# Nanobody design against a clostridial FeoA-like domain

The starting design was a 119-residue nanobody (VHH) that sat across the strands and adjoining loops of its target, a ferrous iron transporter FeoA-like domain-containing protein from Clostridia.

Target sequence: MSHVFSLAKLKIGQIGEIVELKENGKTTIMSEKLGIAKGMSVIVLQQAVDWLVQIGSSQITLSKEMLNNIQVKEANI

Starting nanobody: QVQLQESGGGLVQAGGSLRLSCAASGSTFNIFFEGWYRQAPGKLRELVAAIFNNGLIYYADSVKGRFTISRDNAKNTVYLQMNSLKAEDTAVYYCNAVDIPNDRLKRYWGQGTQVTVSS

A model of the two together, with the target as the first chain:
């Protein structure tokens, strides 16, 4: 059974799969510009003030607000 | 298919050192993350050290200053140098690699190697 949680709770080395982007007009537009979509894999590289994450083939810096707007489930380990 | 094979585990006295190796073989892919996890009896598996393709390195707080992860690209092998070993380092150590085909991460595990630290 898959447990869904905020990307902000993903640990370094844990792989997540994006299952939902919280509805927000700005979030939807930003995710399209950043190339973030449901079904993509994500892993956290660095947990600084802003987090560095690998989403698909891209490394992206995300604010805490964006992390909380991205819902993930733990992917195959 | 990628196969990971650990070696270098064994029995060692507290204060001693071991060097674990993880050799990768099989299909060519773009490894993005390589790491070492450990699991002691009755405990959850924990990430000990990792090296990313952008050069970032992670260490768990419990091993910082004692363990060093490194990679030999020519041999397609990742090493974990473990110094100043303690009884609490006793665990099965698993190497792990993550590939990134087509925007989806794929994770591979080794079979594990036992490290036992006697006090």
């Amino acid at each position: 059974m898959s447990h869904v949680f905020s990307l902000a709770k993903l640990k370094i080395g844990q792989i997540g799969e994006i299952v939902e982007l919280k509805e927000n007009g700005k979030t939807t537009i930003m995710s399209e510009k950043l190339g973030i979509a449901k079904g993509m894999s994500v892993i956290v590289l660095q947990q600084a003030v802003d987090w560095l994450v690998q989403i698909g083939s891209s490394q992206i810096t995300l604010s805490k607000e964006m992390l909380n707007n991205i819902q993930v489930k733990e992917a195959n380990i | 298919q990628v196969q990971l094979q650990e070696s270098g585990g064994g029995l060692v006295q507290a204060g001693g050192s071991l060097r674990l190796s993880c050799a990768a073989s099989g299909s060519t892919f773009n490894i993005f993350f390589e790491g070492w996890y450990r699991q002691a009896p009755g405990k959850l598996r924990e990430l000990v050290a990792a090296i990313f393709n952008n050069g970032l390195i992670y260490y768990a707080d419990s091993v910082k200053g004692r363990f060093t992860i490194s990679r030999d690209n020519a041999k397609n092998t990742v090493y974990l140098q473990m110094n100043s070993l303690k009884a609490e380092d006793t665990a099965v150590y698993y190497c792990n690699a993550v590939d990134i085909p087509n925007d989806r991460l794929k994770r591979y595990w080794g079979q594990g190697t036992q490290v036992t630290v006697s006090s």

All structures and outcomes here were computed, and none was measured in a lab. Residues are numbered sequentially along each chain, not by an antibody scheme.

In the nanobody's CDR1, F32 lay against target I43, L45 and Q54, and F33 covered target G13. In CDR2, F52 met target L45, Y58 rested on target I12, and N54 hydrogen-bonded to target Q59. The framework took part too, with L47 against target I12 and Y37 bonded to the backbone of target G13.

In CDR3, V98 touched target I15, I100 met target Q54 and S57, and D103 hydrogen-bonded to that serine. Binder L105 lay across target I15, S41 and I43, while R107 bonded to the target's G13 backbone and leaned on its I15 and I77.

## Trial 1: L105I

The edit L105I moved the branch point of the CDR3 leucine that touched target I15, S41 and I43. It was predicted to be tolerated, without a gain, and the starting design was retained.

The isoleucine kept target I15 and S41 but no longer reached I43, and binder R107 parted from target I77. A hydrophobic side chain of equal size apparently covered enough of this patch.

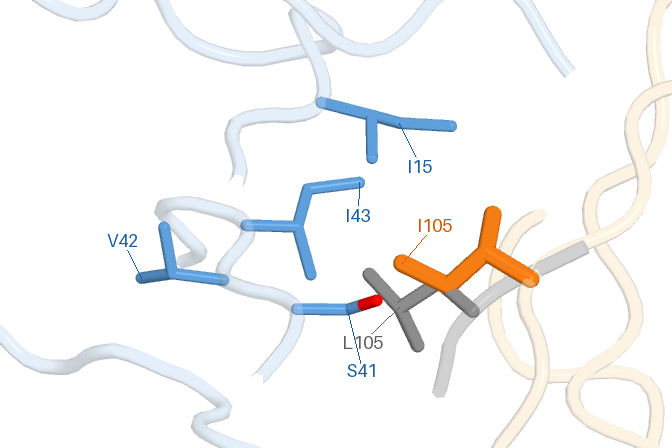
L105I is shown with the old side chain in gray, the new one in orange, and target I15, S41, V42 and I43 in blue. Only one of the repeated predictions is pictured each time, with dashes for its possible hydrogen bonds; the discussion ignores those that don't recur across predictions.

## Trial 2: F52T

In CDR2, F52T put a small threonine in place of the ring that rested on target L45. This was expected to enhance affinity greatly, and the variant became the best design so far.

T52 only grazed target L45, but binder F33 now lay against that leucine. Binder V98, I100 and R107 lost their contacts with target I15, Q54 and I77, respectively. The bulky ring may have crowded the site, so that its removal let F33 settle onto the hydrophobic strand surface.

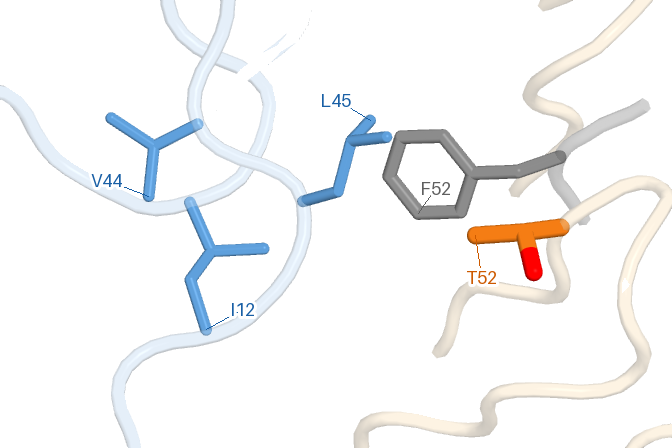
F52T is shown beside target I12, V44 and L45.

## Trial 3: F33I

Binder F33 by now spanned target G13, I43 and L45, and F33I exchanged its ring for a branched aliphatic chain. The edit was predicted to be severely damaging and was dropped.

The variant could not be placed reliably on the target, so its contacts were unknown. Glycine leaves the target's backbone exposed, and a flat ring plausibly covers such a spot better than a shorter, beta-branched side chain.

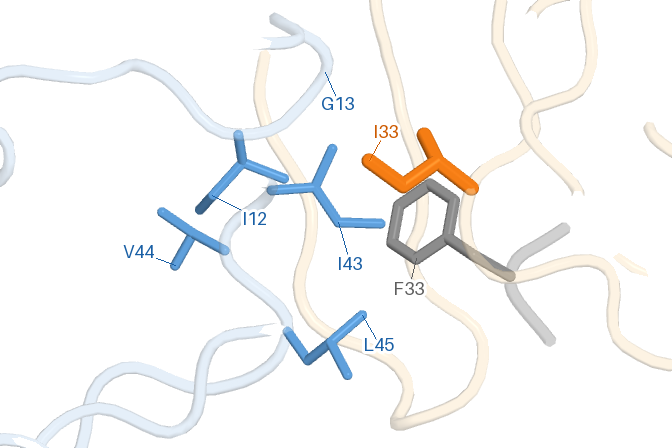
F33I appears with target I12, G13, I43, V44 and L45.

## Trial 4: F33M+L56D+L105Y

The edits F33M+L56D+L105Y altered the ring over target G13, I43 and L45, the CDR2 leucine on target Q46, and the CDR3 leucine on target I15, S41, V42 and I43. Together they were expected to reduce affinity sharply, and none was kept.

The pose shifted. M33 touched target I12, G13 and I43 but missed L45, D56 met target I12 and Q46 and bonded to the Q47 backbone, and Y105 retained only target S41. Among other rearrangements, binder Y58 reached target K11 and binder N54 lost its bond to target Q59. Poorer coverage of the hydrophobic strand residues probably outweighed the new contacts, though no single edit could be blamed.

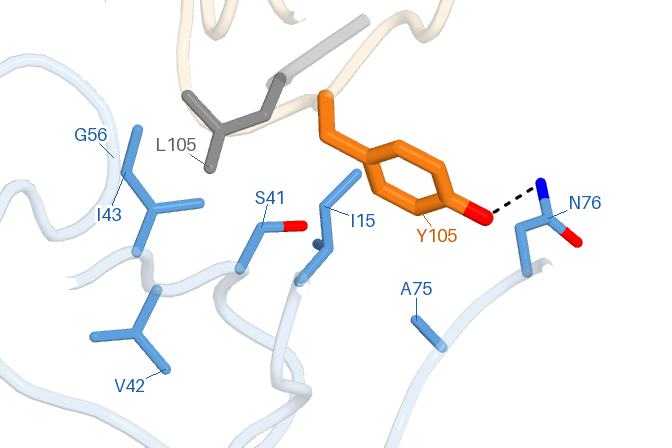
L105Y is drawn among target residues including I15, S41, V42 and I43.

## Trial 5: F33L

With F33L, leucine replaced the CDR1 phenylalanine lying over target G13, I43 and L45. The prediction was a large reduction in affinity, so phenylalanine stayed.

L33 held on to target L45 alone. Taken with F33I, this suggested that hydrophobicity was insufficient here, and that the breadth of the ring was needed to bridge the glycine and the nearby aliphatic side chains.

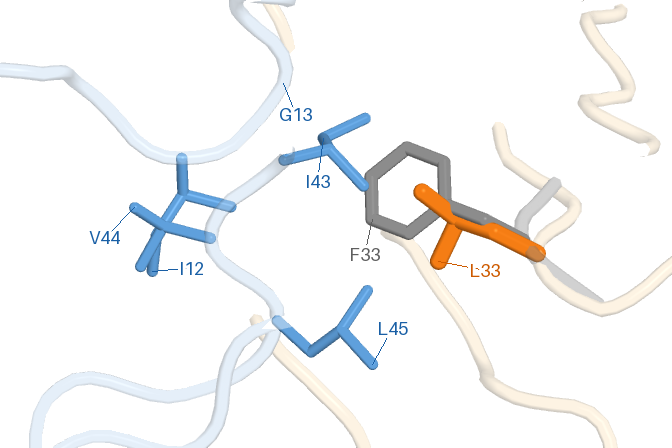
F33L is shown against target I12, G13, I43, V44 and L45.

## Trial 6: F32I

The neighbouring binder ring, which contacted target I43, L45 and Q54, became isoleucine through F32I. The edit was predicted to be advantageous and joined F52T in the best design so far.

I32 touched only target Q54. In CDR3, I100 moved from target S57 to Q54, D103 settled against target S57, and R107 regained target I77. Since position 32 itself lost contacts, the benefit may have come from giving CDR3 room to sit more comfortably.

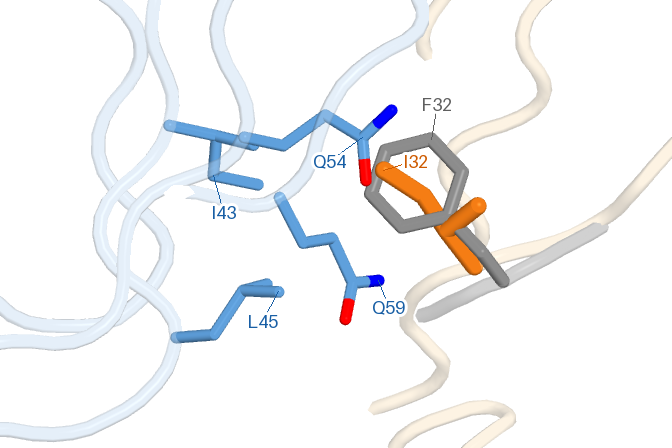
F32I appears next to target I43, L45, Q54 and Q59.

## Trial 7: L56P+L105I+R107K

Before L56P+L105I+R107K, binder L56 touched target Q46, and L105 covered target I15, S41, V42 and I43. Binder R107 bonded to the target's G13 backbone and lay on its I15 and I77. The combination was expected to reduce affinity and was set aside.

P56 and I105 kept their predecessors' partners, and K107 lost only target I77. Elsewhere, binder F33 slipped off target I43 and binder I100 off target G56. Proline's restricted backbone might have strained CDR2, but these modest changes did not identify a cause.

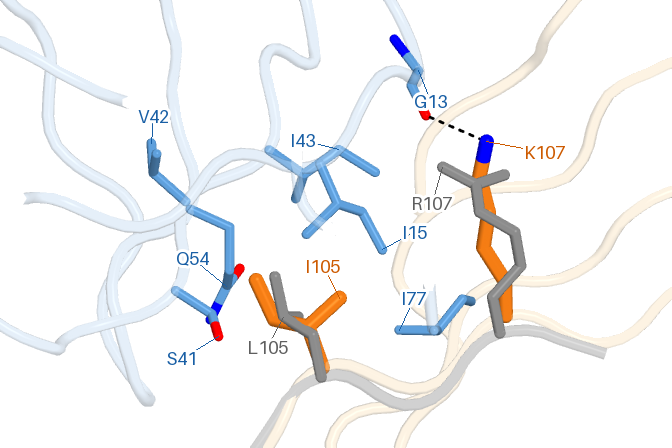
L105I and R107K are shown with target G13, I15, S41, V42, I43, Q54 and I77.

## Trial 8: L56I+I100V+R107A

The set L56I+I100V+R107A changed the leucine on target Q46, the isoleucine on target Q54 and G56, and the arginine that engaged the target's G13 backbone, I15 and I77. Affinity was expected to be enhanced, and all three edits entered the best design so far.

I56 stayed on target Q46, V100 lay against target S57, and binder D103 now hydrogen-bonded to that serine. A107 gave up the backbone bond and merely brushed target I15, so the arginine's contacts were dispensable in this setting. Smaller side chains may have eased CDR3 against the target's S57 loop, although the gain could be credited only to the set.

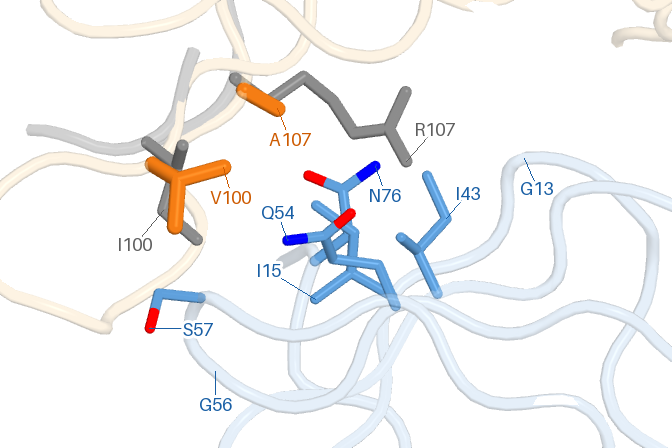
R107A and I100V are drawn near target residues including G13, I15, Q54, G56 and S57.

## Trial 9: N54A

N54A removed a CDR2 amide that hydrogen-bonded to target Q59. Predicted affinity was essentially unchanged, and the edit was not adopted.

The alanine made no lasting contact with the target. A bond between surface amides competes with water, which may explain why losing it cost so little.

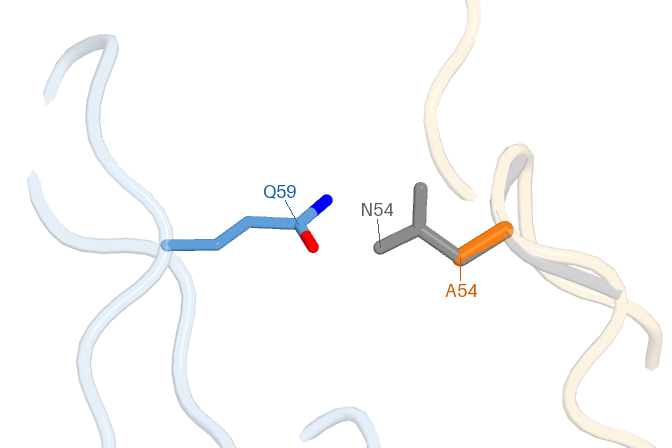
N54A is shown opposite target Q59.

## Trial 10: N30G+P101I+K106R

The edits N30G+P101I+K106R fell on CDR1 and CDR3 residues that had no stable contact with the target. They were predicted to be tolerated but brought no advantage, leaving the best design so far in place.

None of the new side chains engaged the target, though binder D103 gained a bond to the backbone of target S57. These positions seemed peripheral enough to absorb even changes in backbone flexibility.

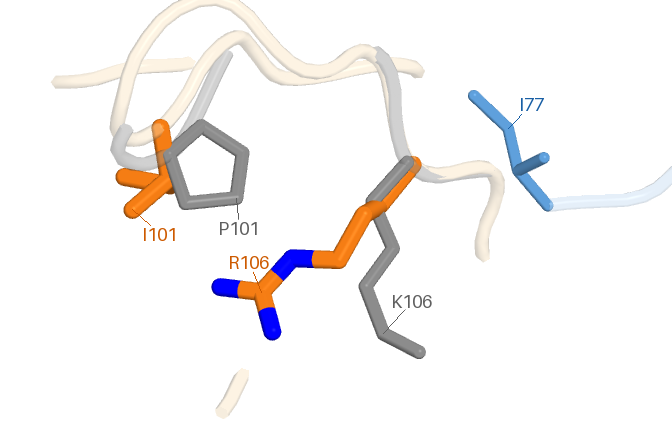
K106R and P101I appear with target I77.

## Trial 11: T52I+R104G+L105V

In T52I+R104G+L105V, the replaced residues were the threonine now resting on target L45, an arginine skimming target S41, and the leucine across target I15, S41, V42 and I43. The set was predicted to be damaging and was discarded.

I52 still met target L45, G104 had no steady partner, and V105 fell short of target V42 and I43. Binder N54 lost its bond to target Q59, and V100 moved from target S57 to Q54. Valine's shorter reach was a plausible cause, but extra bulk at 52 or a looser loop at 104 could also have contributed.

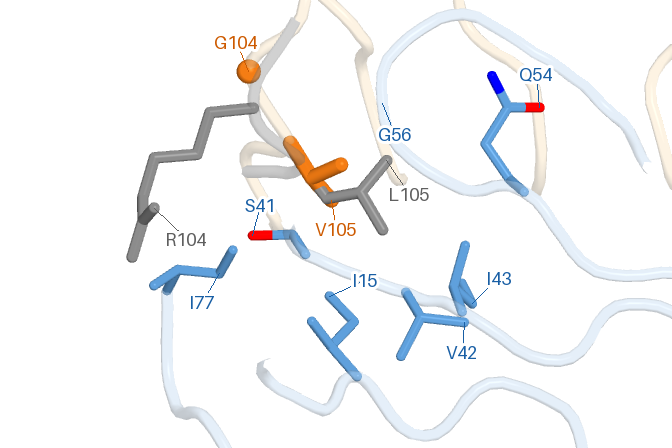
L105V and R104G are shown by target residues including I15, S41, V42 and I43.

## Trial 12: N53S

Binder N53 in CDR2 also hydrogen-bonded to target Q59, and N53S shortened it. The edit was expected to leave affinity about where it was, and asparagine was retained.

The serine made only glancing contact with target Q59. Like the bond from binder N54, this one appeared to add little.

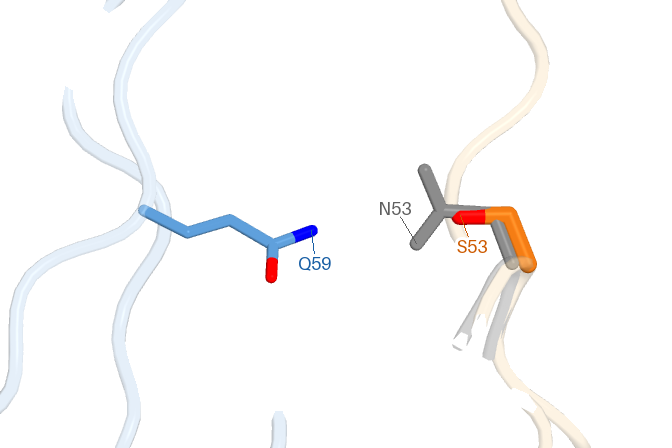
N53S is drawn beside target Q59.

## Trial 13: F29A+N53S+N54T

F29A+N53S+N54T replaced both asparagines bonded to target Q59, along with a CDR1 phenylalanine that had no regular target partner. The combination was predicted to be tolerated, and the best design so far stood.

None of the new residues held a contact with the target. Giving up the Q59 bonds together argued that the asparagines had not simply been covering for each other in the single edits.

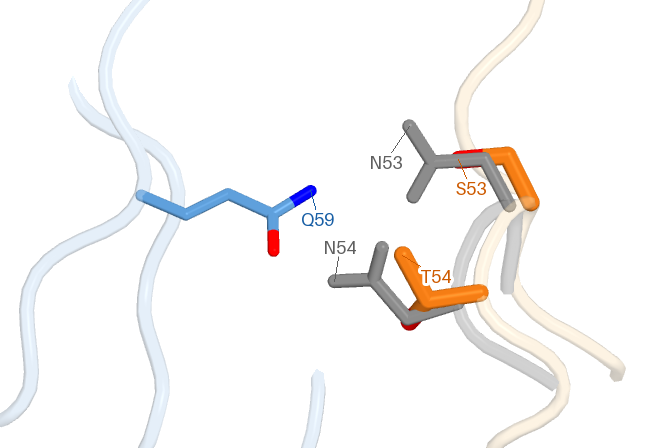
N54T and N53S are shown with target Q59.

## Trial 14: E34N

E34N took the negative charge from a CDR1 position with no consistent target contact. No real change in affinity was expected, and the edit was not carried forward.

N34 likewise stayed clear of the target, suggesting that this charge mattered little despite being next to binder F33.

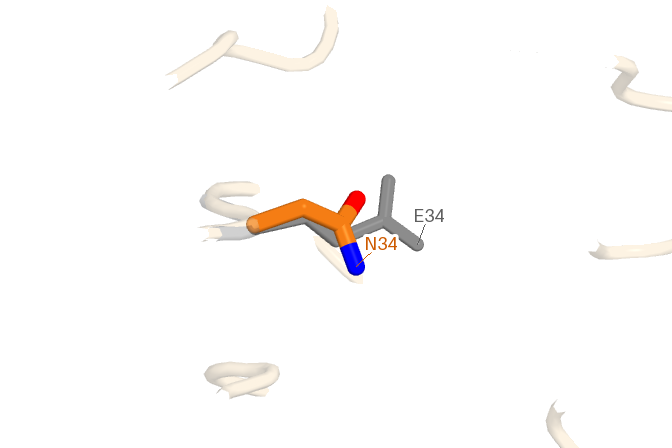
E34N is shown with no target residue close enough to be drawn.

## Trial 15: Y58R+V98L+L105E

The edits Y58R+V98L+L105E replaced the tyrosine on target I12, the valine on target I15 and I43, and the leucine on target I15, S41, V42 and I43. They were predicted to be highly damaging and were rejected.

No dependable pose emerged from which to read contacts. Placing charged groups against isoleucines would carry a desolvation cost, and a larger residue at 98 might have added crowding, but the effects could not be separated.

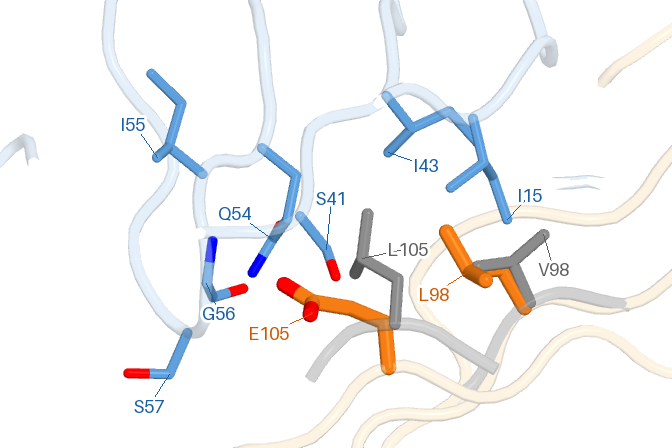
L105E and V98L are shown near target I15, S41 and I43, with the variant laid onto the earlier design's pose.

## Trial 16: K106R

K106R, this time alone, exchanged one basic residue for another at a CDR3 position that did not engage the target. It was predicted to be neutral, so lysine remained.

The arginine found no stable partner either, consistent with a position outside the binding surface.

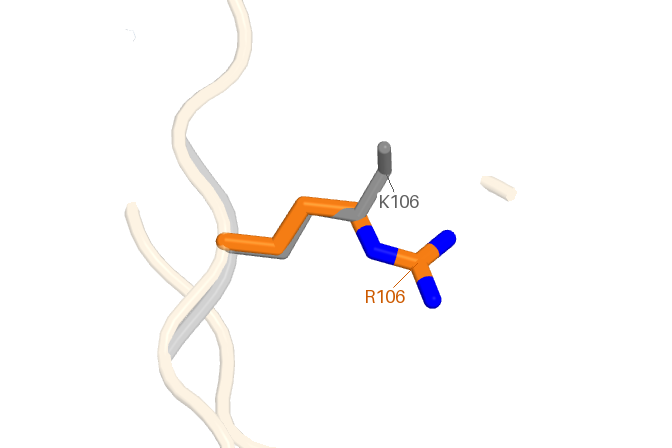
K106R appears without any target residue in drawing range.

## Trial 17: F29A

On its own, F29A stripped the ring from a CDR1 residue lacking any sustained target contact. Expected affinity hardly moved, and the best design so far was unchanged.

A29 also stayed off the target. Unlike binder F33, this phenylalanine seemed to have no part in recognition.

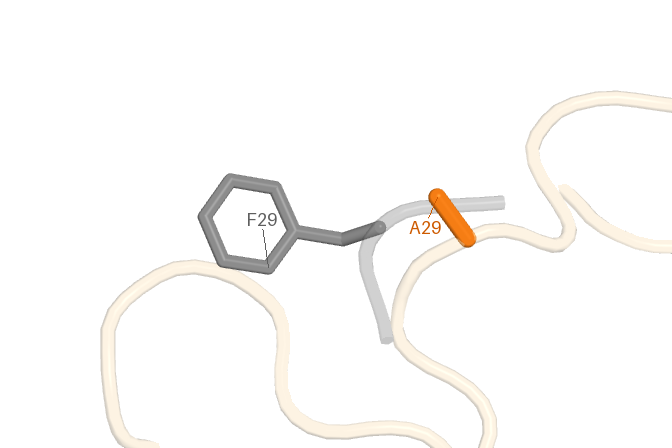
F29A is shown with the old binder laid onto the new pose and no target residue near enough to draw.

## Trial 18: D103R

D103R reversed the charge of the CDR3 aspartate that hydrogen-bonded to target S57. The reversal was predicted to be tolerated, though it was not taken up.

R103 lightly brushed target M40, G56 and S57 without keeping the bond, and binder V100 lost its contact with target S57. The position was probably exposed enough for either charge to stay solvated.

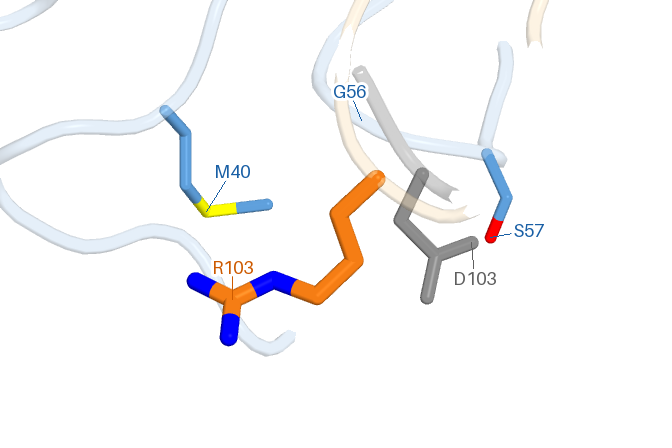
D103R is drawn with target M40, G56 and S57.

## Trial 19: T52I+Y58F+L105Y

T52I+Y58F+L105Y altered the threonine on target L45, the tyrosine on target I12, and the leucine on target I15, S41, V42 and I43. This set was expected to reduce affinity and was not kept.

Each new residue preserved those contacts, and Y105 also reached target G56 and bonded to the backbone of target Q54 and G56. Binder A107 gained target I77, while N54 lost its bond to target Q59 and V100 left target S57. The contacts did not readily explain the decline. Trial 11 shared both T52I and those losses, hinting that 52 preferred threonine, but both trials also changed 105.

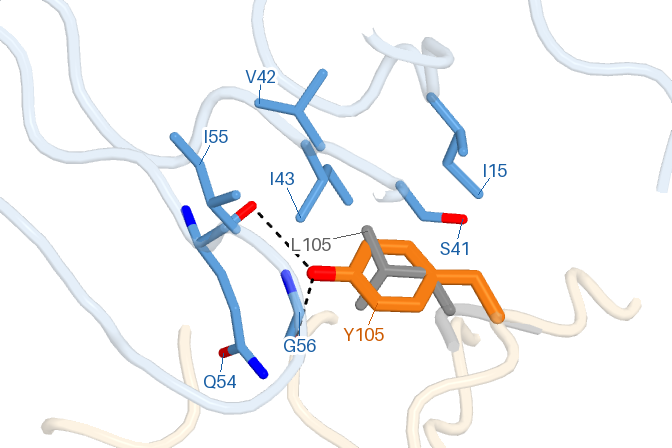
L105Y is shown among target I15, S41, V42, I43, Q54, I55 and G56.

## The overall best design

The best design came from trial 8 and carried F32I+F52T+L56I+I100V+R107A. Its interface was modelled with confidence, and it was expected to have much higher affinity than the starting nanobody.

Final sequence: QVQLQESGGGLVQAGGSLRLSCAASGSTFNIIFEGWYRQAPGKLRELVAAITNNGIIYYADSVKGRFTISRDNAKNTVYLQMNSLKAEDTAVYYCNAVDVPNDRLKAYWGQGTQVTVSS

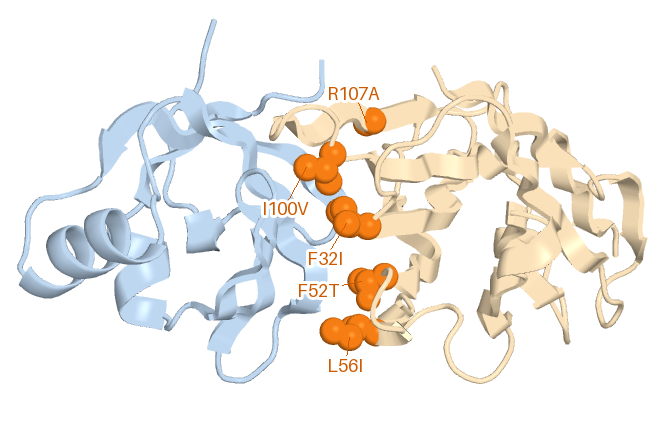
The whole final complex is shown with the target in pale blue, the binder in pale orange, and side chains that differ from the start as orange spheres.

## What this target wants from a binder

The predictions favored uncharged, closely fitting cover over target I12, G13, I15, I43 and L45. The clearest requirement was phenylalanine at binder position 33, where isoleucine and leucine were each predicted to be very damaging. Around it, smaller side chains did better than rings, with threonine at 52 and isoleucine at 32. Binder I56, V100 and A107 were favored as a group.

Binder L47 and Y58 covered target I12, while V98 and L105 covered target I15 and I43. Leucine was the safest choice at 105, and isoleucine was tolerated in the starting design. Valine, tyrosine and glutamate there appeared only in unfavorable combinations, so the case against each was indirect.

Hydrogen bonds from binder positions 53, 54 and 103 counted for little in the predictions, and positions 29, 30, 34, 101 and 106 accepted the edits tried. The predictions argued for avoiding loss of the ring at 33, bulky rings at 32 and 52, and, less certainly, charged side chains against the target's isoleucines.